An arginine, long and positively charged, stood at one end of a strand on the glycine cleavage system H protein from Crossiella. That strand, with nearby loops and a short helix, formed the site for an 89-residue minibinder. Every structure and binding effect described here was computed, and none was measured.

Target sequence: MAVKDLYQELADVPDKFDYTADHAWIEFGEDTVKLGLTAPASRCLGTVRYLSLPPRGARLEAGERCGLIASIRLCSDLFAPVSGEVVEVNTEVLDDPSLLLCSNDSDVSWLVKVRLTAWPEHVLTPEEYRECVGSAFPSHAKD

Starting binder: GPSLKRKGNKFIATFTDKDGWVKAFVHDFNDSPEELQEFVQDFAAALLEAKGLEPKKKFTKEEAKEILREALKEDPELLEALLEELEAQ

Backbone model:
């Protein structure tokens, strides 16, 4: 692996998050978790045309559909990374979905904050997610 | 309530639907005419649905303008800029 590819891979998948196979990042806090889209997923989407998020108070079940996101390139369900109750929705992202391009800045690009009702079971480490992305989204920087 | 905002070259419409889900629709001025029409159709339909009114699959330009004007009274200049772009289609 070339040094350039390793550096780009680390920038795309920061060590500070945990991940899911559905391309969400999870940032654990004291009382809640923040959830957002990974940089590889945001890059694949490109310019967002539509975003639908669950309301405050909604109950999420891990692995179930909890929203929708669409661009000119594709339309995808959002799947809940965790089980819990939505305690906050990022209205800044709803007012400007281009903020999802700042996908690794969890203070900017988070979608919802959730109070957990169960420990998440299918969480990937950053290394596990990099392996998942490497097989699903080959690096286009070499091309 | 429903809102329409401009950010750079984009119109961004936000709603809360009848079940409380928060939605954002985005139109970029550089998008195709078909995408502007789609944005206006989806926006108008969502505005009616938020009021508990009948869904409609397609609106004429005049119907859509009337729905938008009734719902979005707080920034008439921004709304009229969007409607002028729709008419240029």
């Amino acid at each position: 692996m070339a040094v350039k590819d390793l550096y780009q891979e680390l920038a795309d998948v920061p060590d500070k998050f945990d991940y899911t196979a559905d391309h969400a990042w999870i940032e654990f806090g004291e009382d809640t978790v923040k959830l957002g889209l990974t940089a590889p997923a945001s890059r694949c989407l490109g310019t967002v045309r539509y975003l639908s998020l669950p309301p405050r108070g909604a109950r999420l079940e891990a692995g179930e559909r909890c929203g929708l996101i669409a661009s000119i390139r594709l339309c995808s369900d959002l799947f809940a990374p965790v089980s819990g109750e939505v305690v906050e929705v990022n209205t800044e992202v709803l007012d400007d979905p281009s903020l999802l391009l700042c996908s690794n800045d969890s203070d900017v690009s988070w979608l919802v904050k959730v109070r957990l009702t169960a420990w998440p079971e299918h969480v990937l480490t950053p290394e596990e997610y990099r392996e998942c992305v490497g097989s699903a989204f080959p690096s286009h920087a070499k091309d | 309530g429903p809102s329409l905002k401009r950010k750079g070259n984009k119109f961004i419409a936000t709603f809360t639907d009848k079940d409380g889900w928060v939605k954002a629709f985005v139109h970029d001025f550089n998008d195709s005419p078909e995408e502007l029409q789609e944005f206006v159709q989806d926006f108008a339909a969502a505005l009616l649905e938020a009021k508990g009114l009948e869904p409609k699959k397609k609106f004429t330009k005049e119907e859509a303008k009337e729905i938008l004007r009734e719902a979005l009274k707080e920034d008439p200049e921004l709304l009229e800029a969007l409607l002028e772009e729709l008419e240029a289609q």

The binder's third strand paired with the target's, with Val22, Ala24 and Val26 making backbone hydrogen bonds to target Leu53, Leu51 and Arg49, respectively. Binder Lys5, Lys7 and Glu35 formed salt bridges with target Asp95, Asp96 and Arg49. All edits were made in the binder, and each variant was compared with the parent sequence, the best design up to that point.

The variant with glycine 20 to tyrosine, valine 26 to tryptophan and glutamate 38 to tryptophan was predicted to bind far worse. No reliable pose emerged. Val26 had rested against target Arg49 and Pro97, where a large ring may not have fitted, though the other edits could also have contributed.

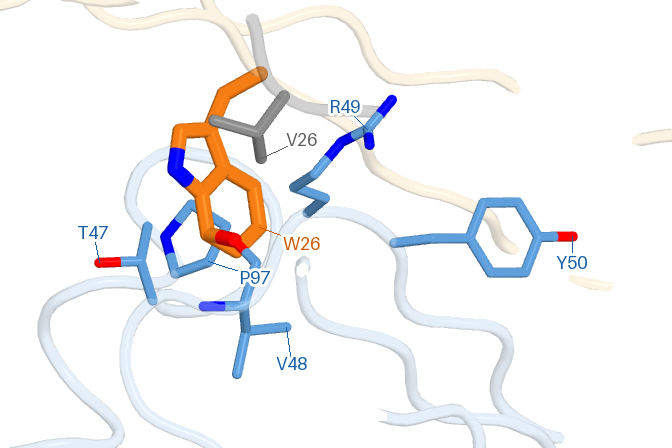
Valine 26 to tryptophan near target Arg49 and Pro97, with the old side chain gray, the new one orange and target residues blue. These views use one predicted model apiece and draw its polar contacts as dashes; only those that persist from model to model count as bonds in the text.

Relative to the parent sequence, isoleucine 12 to glutamine, alanine 24 to leucine and valine 26 to alanine lowered predicted affinity. The model could not place this binder confidently. All three original side chains had touched the target's Leu94 to Pro97 stretch, so the edits may have jointly spoiled that fit.

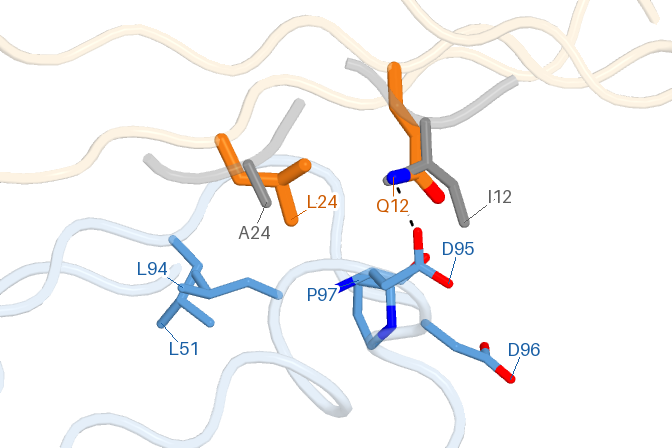
Alanine 24 to leucine and isoleucine 12 to glutamine near target Leu51, Leu94, Asp95 and Pro97.

The outcome of valine 22 to alanine was a predicted gain in binding. Alanine kept both the backbone bond to target Leu53 and the packing on Leu94. The contacts did not explain the gain, although a smaller side chain may have let the strands settle together more easily. This variant became the parent sequence.

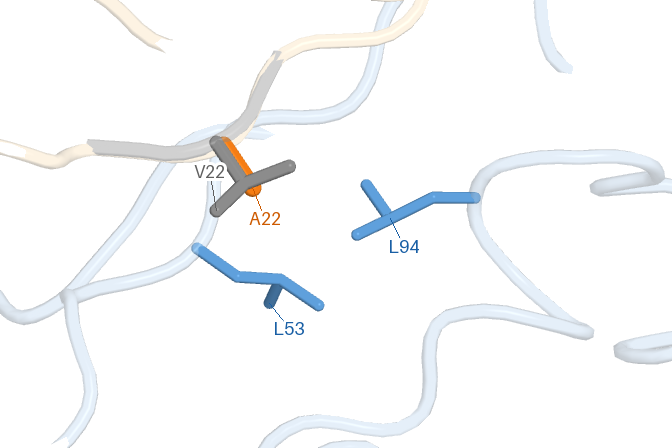
Valine 22 to alanine beside target Leu53 and Leu94.

The threonine 14 to phenylalanine variant was predicted to bind worse. On the second strand, threonine had only grazed target Leu94 and Asp95, whereas phenylalanine packed against Leu94. An added hydrophobic contact was not enough, perhaps because the ring crowded its neighbors.

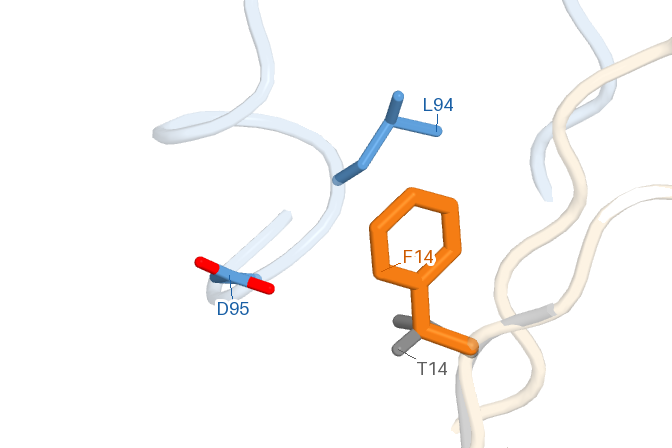
Threonine 14 to phenylalanine beside target Leu94 and Asp95.

Alanine 24 to lysine, phenylalanine 25 to glutamate and aspartate 31 to proline together lowered predicted affinity sharply. No credible complex was obtained. In the parent sequence, Ala24 lay against target Leu94, Phe25 against Tyr50, and the loop residue Asp31 paired with Arg49. Putting charges at the two nonpolar contacts was a plausible cause.

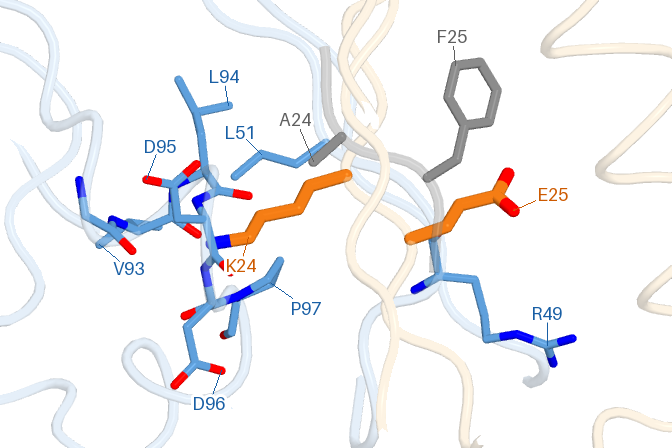
Alanine 24 to lysine and phenylalanine 25 to glutamate, laid onto the earlier pose near target Arg49, Leu51 and Leu94.

Lysine 7 to leucine, threonine 14 to alanine and glycine 20 to serine brought a large predicted loss of binding. The pose became uncertain. Lys7, on the first strand, had lain against target Asp96, while the other two residues scarcely reached the target. Losing a positive charge beside an acid may have mattered, as may losing glycine's backbone freedom.

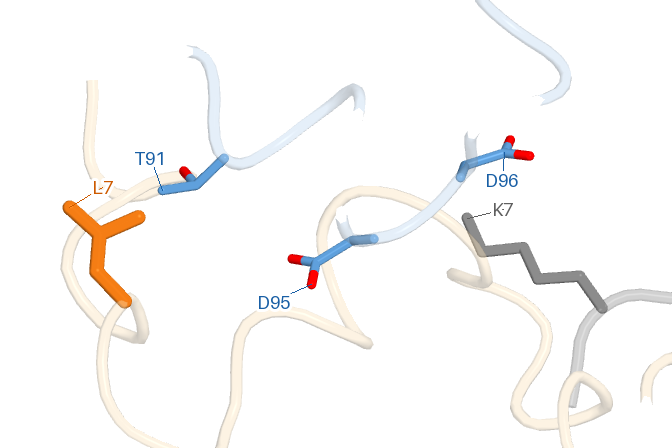
Lysine 7 to leucine, laid onto the earlier pose near target Asp95 and Asp96.

The variant with alanine 22 to valine, phenylalanine 25 to tyrosine and valine 26 to aspartate was expected to bind far worse. It had no dependable pose. Besides undoing the earlier gain, it replaced the valine on target Arg49 and Pro97 with aspartate, which generally suits strands poorly and might have disturbed the pairing despite the nearby positive charge.

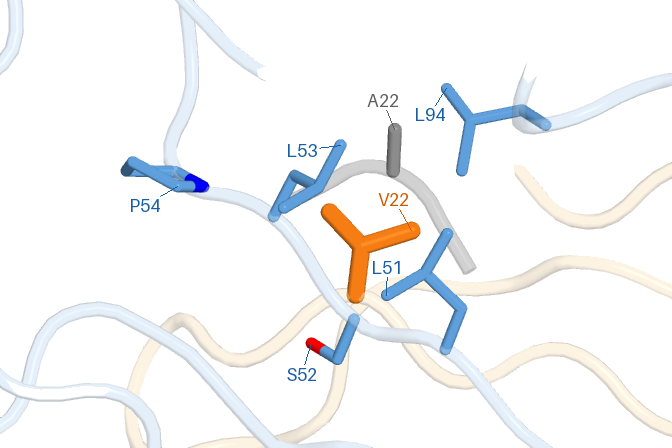
Alanine 22 to valine, laid onto the earlier pose near target Leu53 and Leu94.

Tryptophan 21 to phenylalanine kept predicted affinity near that of the parent sequence. The smaller ring lost target Cys66 but still covered Leu53, Pro54 and Pro55, which apparently sufficed. Tryptophan was retained.

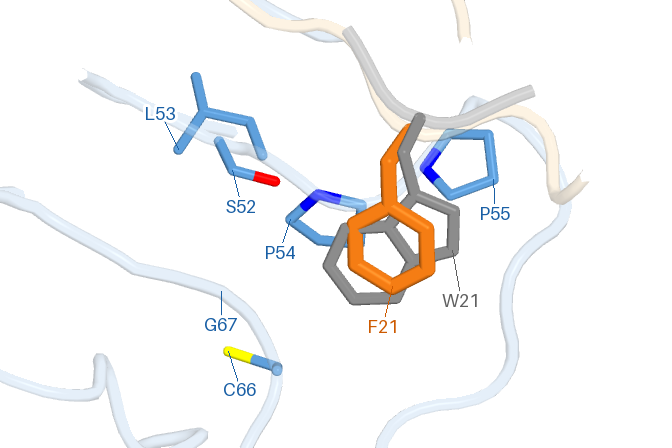
Tryptophan 21 to phenylalanine near target Leu53, Pro54, Pro55 and Cys66.

The outcome of aspartate 31 to serine was no real change in computed binding, and the edit was not kept. The salt bridge to target Arg49 vanished with nothing in its place. Charge pairs exposed to water often contribute little, which may have been true here.

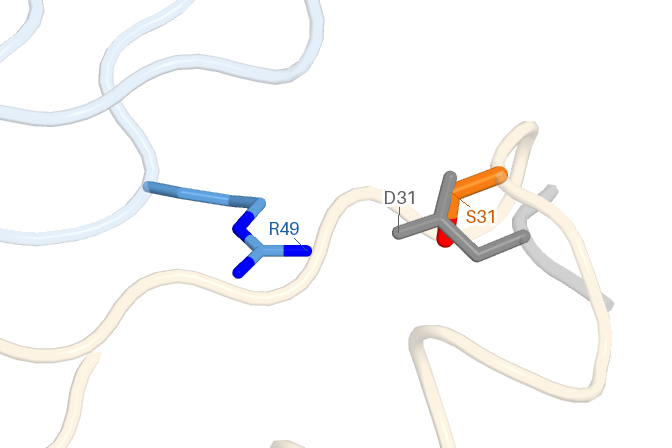
Aspartate 31 to serine near target Arg49.

The variant with alanine 22 to serine, lysine 23 to glutamate and alanine 24 to leucine was expected to bind worse. The backbone pairing survived. Glu23 hydrogen-bonded to target Ser52 as well as Tyr50, but lost lysine's packing on Tyr50, and Leu24 reached beyond target Leu94 to Leu51 and Pro97. Crowding at position 24, or serine's hydroxyl beside Leu94, may have outweighed the new contacts.

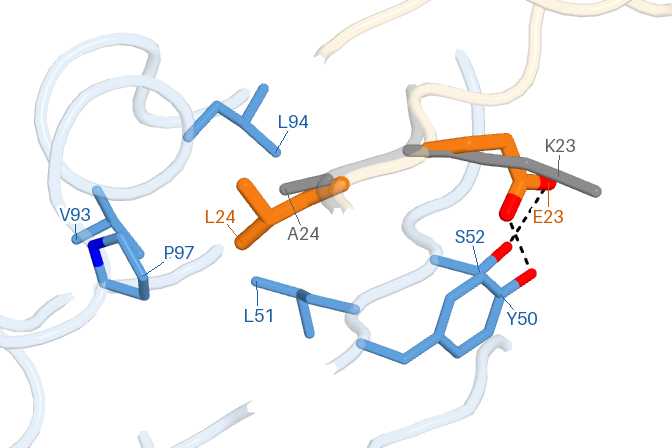
Alanine 24 to leucine and lysine 23 to glutamate near target Tyr50, Ser52, Leu94 and Pro97.

Against the parent sequence, isoleucine 12 to histidine, glycine 20 to isoleucine and glutamate 35 to tyrosine greatly lowered modelled affinity. No trustworthy pose remained. The edits replaced the side chain on target Asp95 and Pro97, a flexible glycine near Pro55, and a helix charge paired with Arg49. Their effects could not be separated.

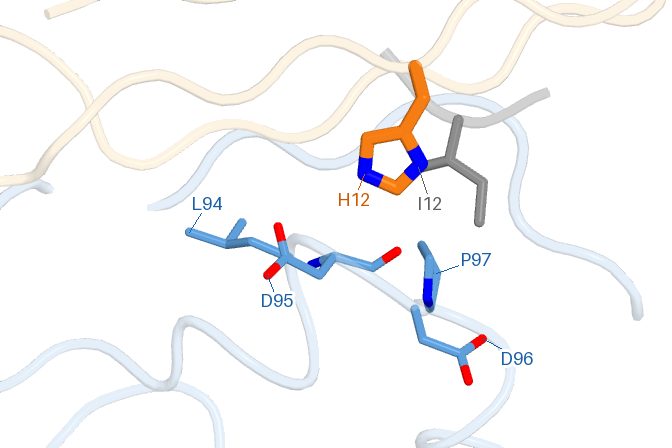
Isoleucine 12 to histidine near target Asp95 and Pro97.

Alanine 24 to glycine gave a predicted loss of binding. The backbone bond to target Leu51 held, but packing on Leu94 disappeared, and binder Thr14 met that leucine instead. Alanine's methyl group seemed to fill a useful space, and glycine may also have loosened the strand.

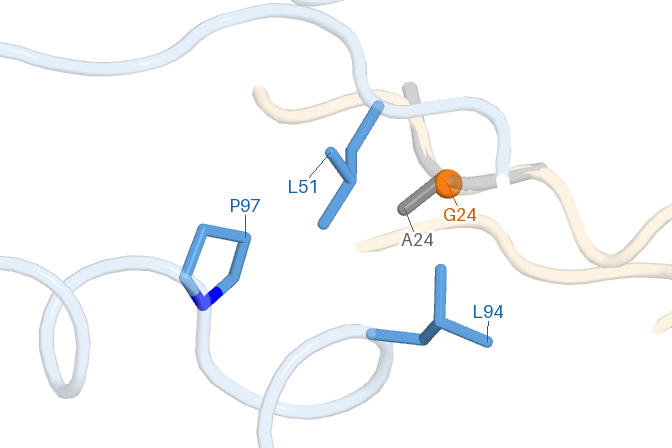
Alanine 24 to glycine near target Leu51, Leu94 and Pro97.

The variant with phenylalanine 15 to leucine, leucine 48 to valine and lysine 57 to glutamate was predicted to bind far better. These positions, in the binder's second strand, first helix and a loop, made no steady target contact before or after. Binder Lys23 lost its packing on target Ser52, which hardly explained the gain. The binder's own fold may have benefited, though no single edit could be credited. All three entered the parent sequence.

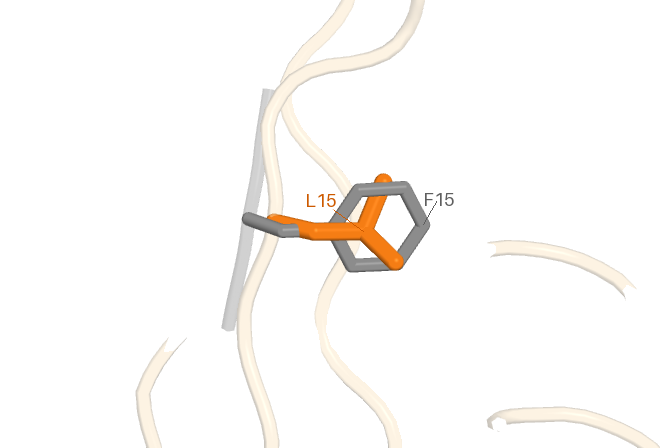
Phenylalanine 15 to leucine, with no target residue close enough to be drawn.

Tryptophan 21 to phenylalanine, alanine 22 to glutamate and glutamate 54 to glycine lowered predicted affinity. Phe21 again lost target Cys66, Glu22 kept alanine's contacts with Leu53 and Leu94, and binder position 54 stayed clear of the target. Since phenylalanine alone had been neutral earlier, a charge against Leu94 or a loosened binder loop seemed likelier causes.

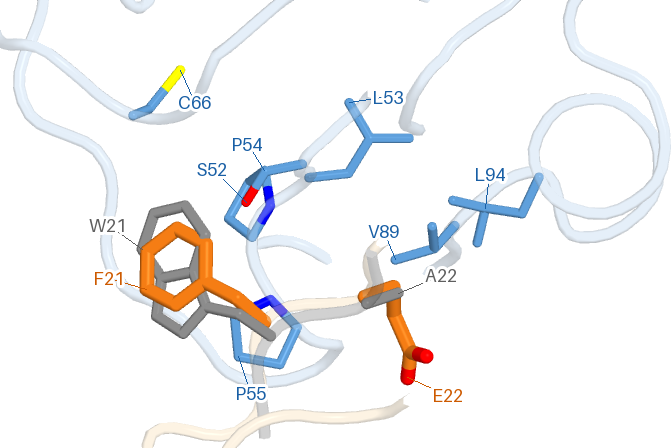
Tryptophan 21 to phenylalanine and alanine 22 to glutamate near target Leu53, Pro55, Cys66 and Leu94.

The outcome of isoleucine 12 to methionine was a loss of computed binding. Methionine touched target Asp96 instead of Asp95 and Pro97, while binder Glu38 replaced Asp31 in a salt bridge with target Arg49. Isoleucine's compact, branched shape probably fitted better than a flexible chain.

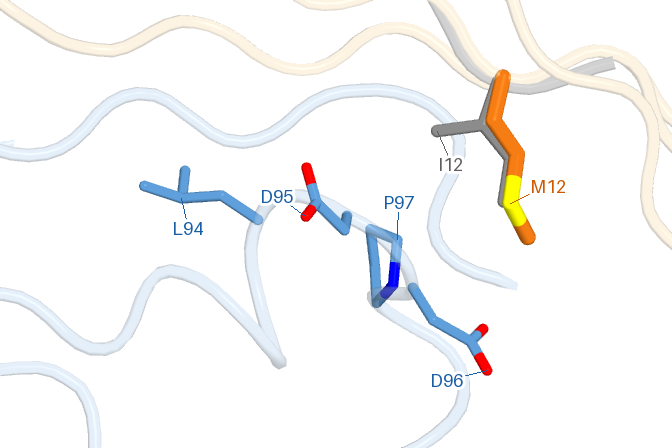
Isoleucine 12 to methionine near target Asp95, Asp96 and Pro97.

The variant with lysine 7 to valine, lysine 10 to leucine and alanine 24 to glycine was predicted to bind far worse. Its placement was unresolved. Gly24 had already been unfavorable alone, and removing Lys7 from beside target Asp96 may have added to the cost. Lys10 had merely brushed target Thr47.

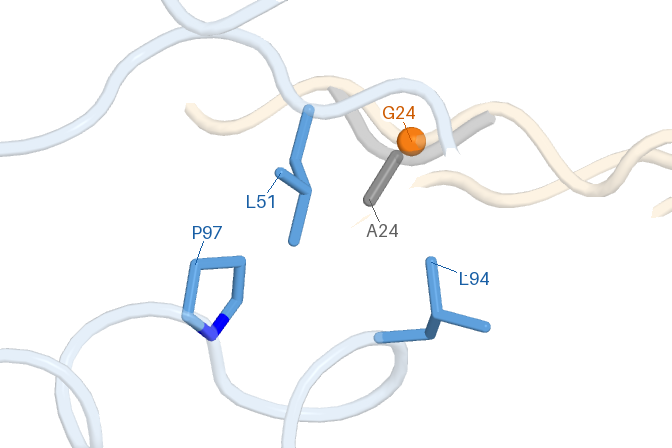
Alanine 24 to glycine, laid onto the earlier pose near target Leu51, Leu94 and Pro97.

Lysine 56 to alanine left predicted affinity about level with the parent sequence and was not adopted. Neither side chain at this loop position made steady contact with the target.

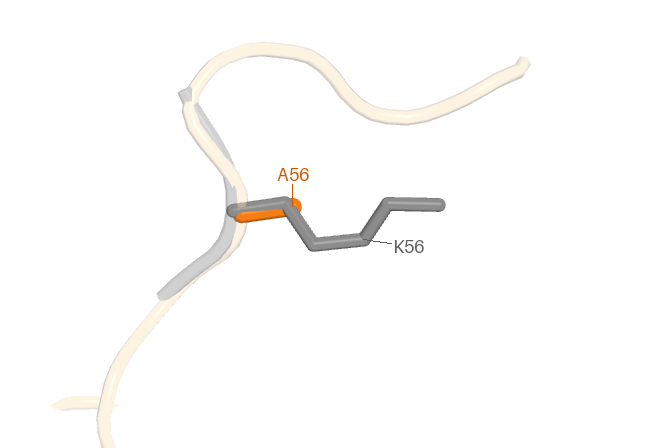
Lysine 56 to alanine, with no target residue close enough to be drawn.

The best design overall combined valine 22 to alanine, phenylalanine 15 to leucine, leucine 48 to valine and lysine 57 to glutamate. It was predicted to bind far better than the starting binder, with a confidently modelled interface.

Final binder: GPSLKRKGNKFIATLTDKDGWAKAFVHDFNDSPEELQEFVQDFAAALVEAKGLEPKEKFTKEEAKEILREALKEDPELLEALLEELEAQ

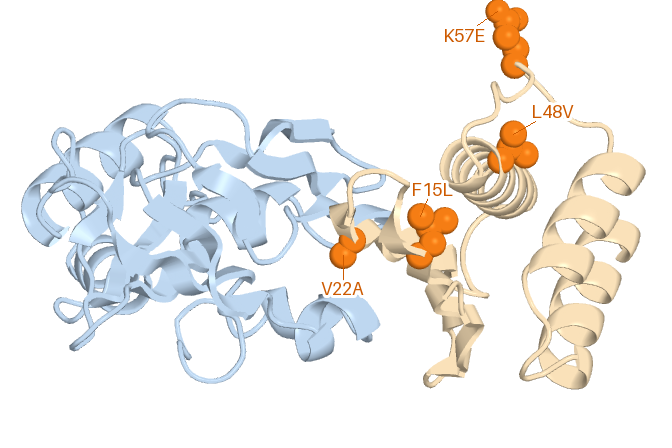
The final complex, with the target pale blue, the binder pale orange and side chains that differ from the start as orange spheres.

The predictions favored a binder strand paired through positions 22, 24 and 26 with target Leu53, Leu51 and Arg49. Facing target Leu94, alanine did best, beating valine at 22 and glycine at 24. Binder Ile12 suited target Asp95 and Pro97, and either tryptophan or phenylalanine at 21 served the Leu53 to Pro55 patch. The best design also kept Val26 on target Pro97, Lys23 and Phe25 on Tyr50, and Lys5 and Lys7 by Asp95 and Asp96, though none was tested alone. Binder Asp31's salt bridge to target Arg49 appeared dispensable, while edits away from the interface could matter greatly. The predictions argued against bulk or charge beside target Leu94, even where a larger side chain added contacts.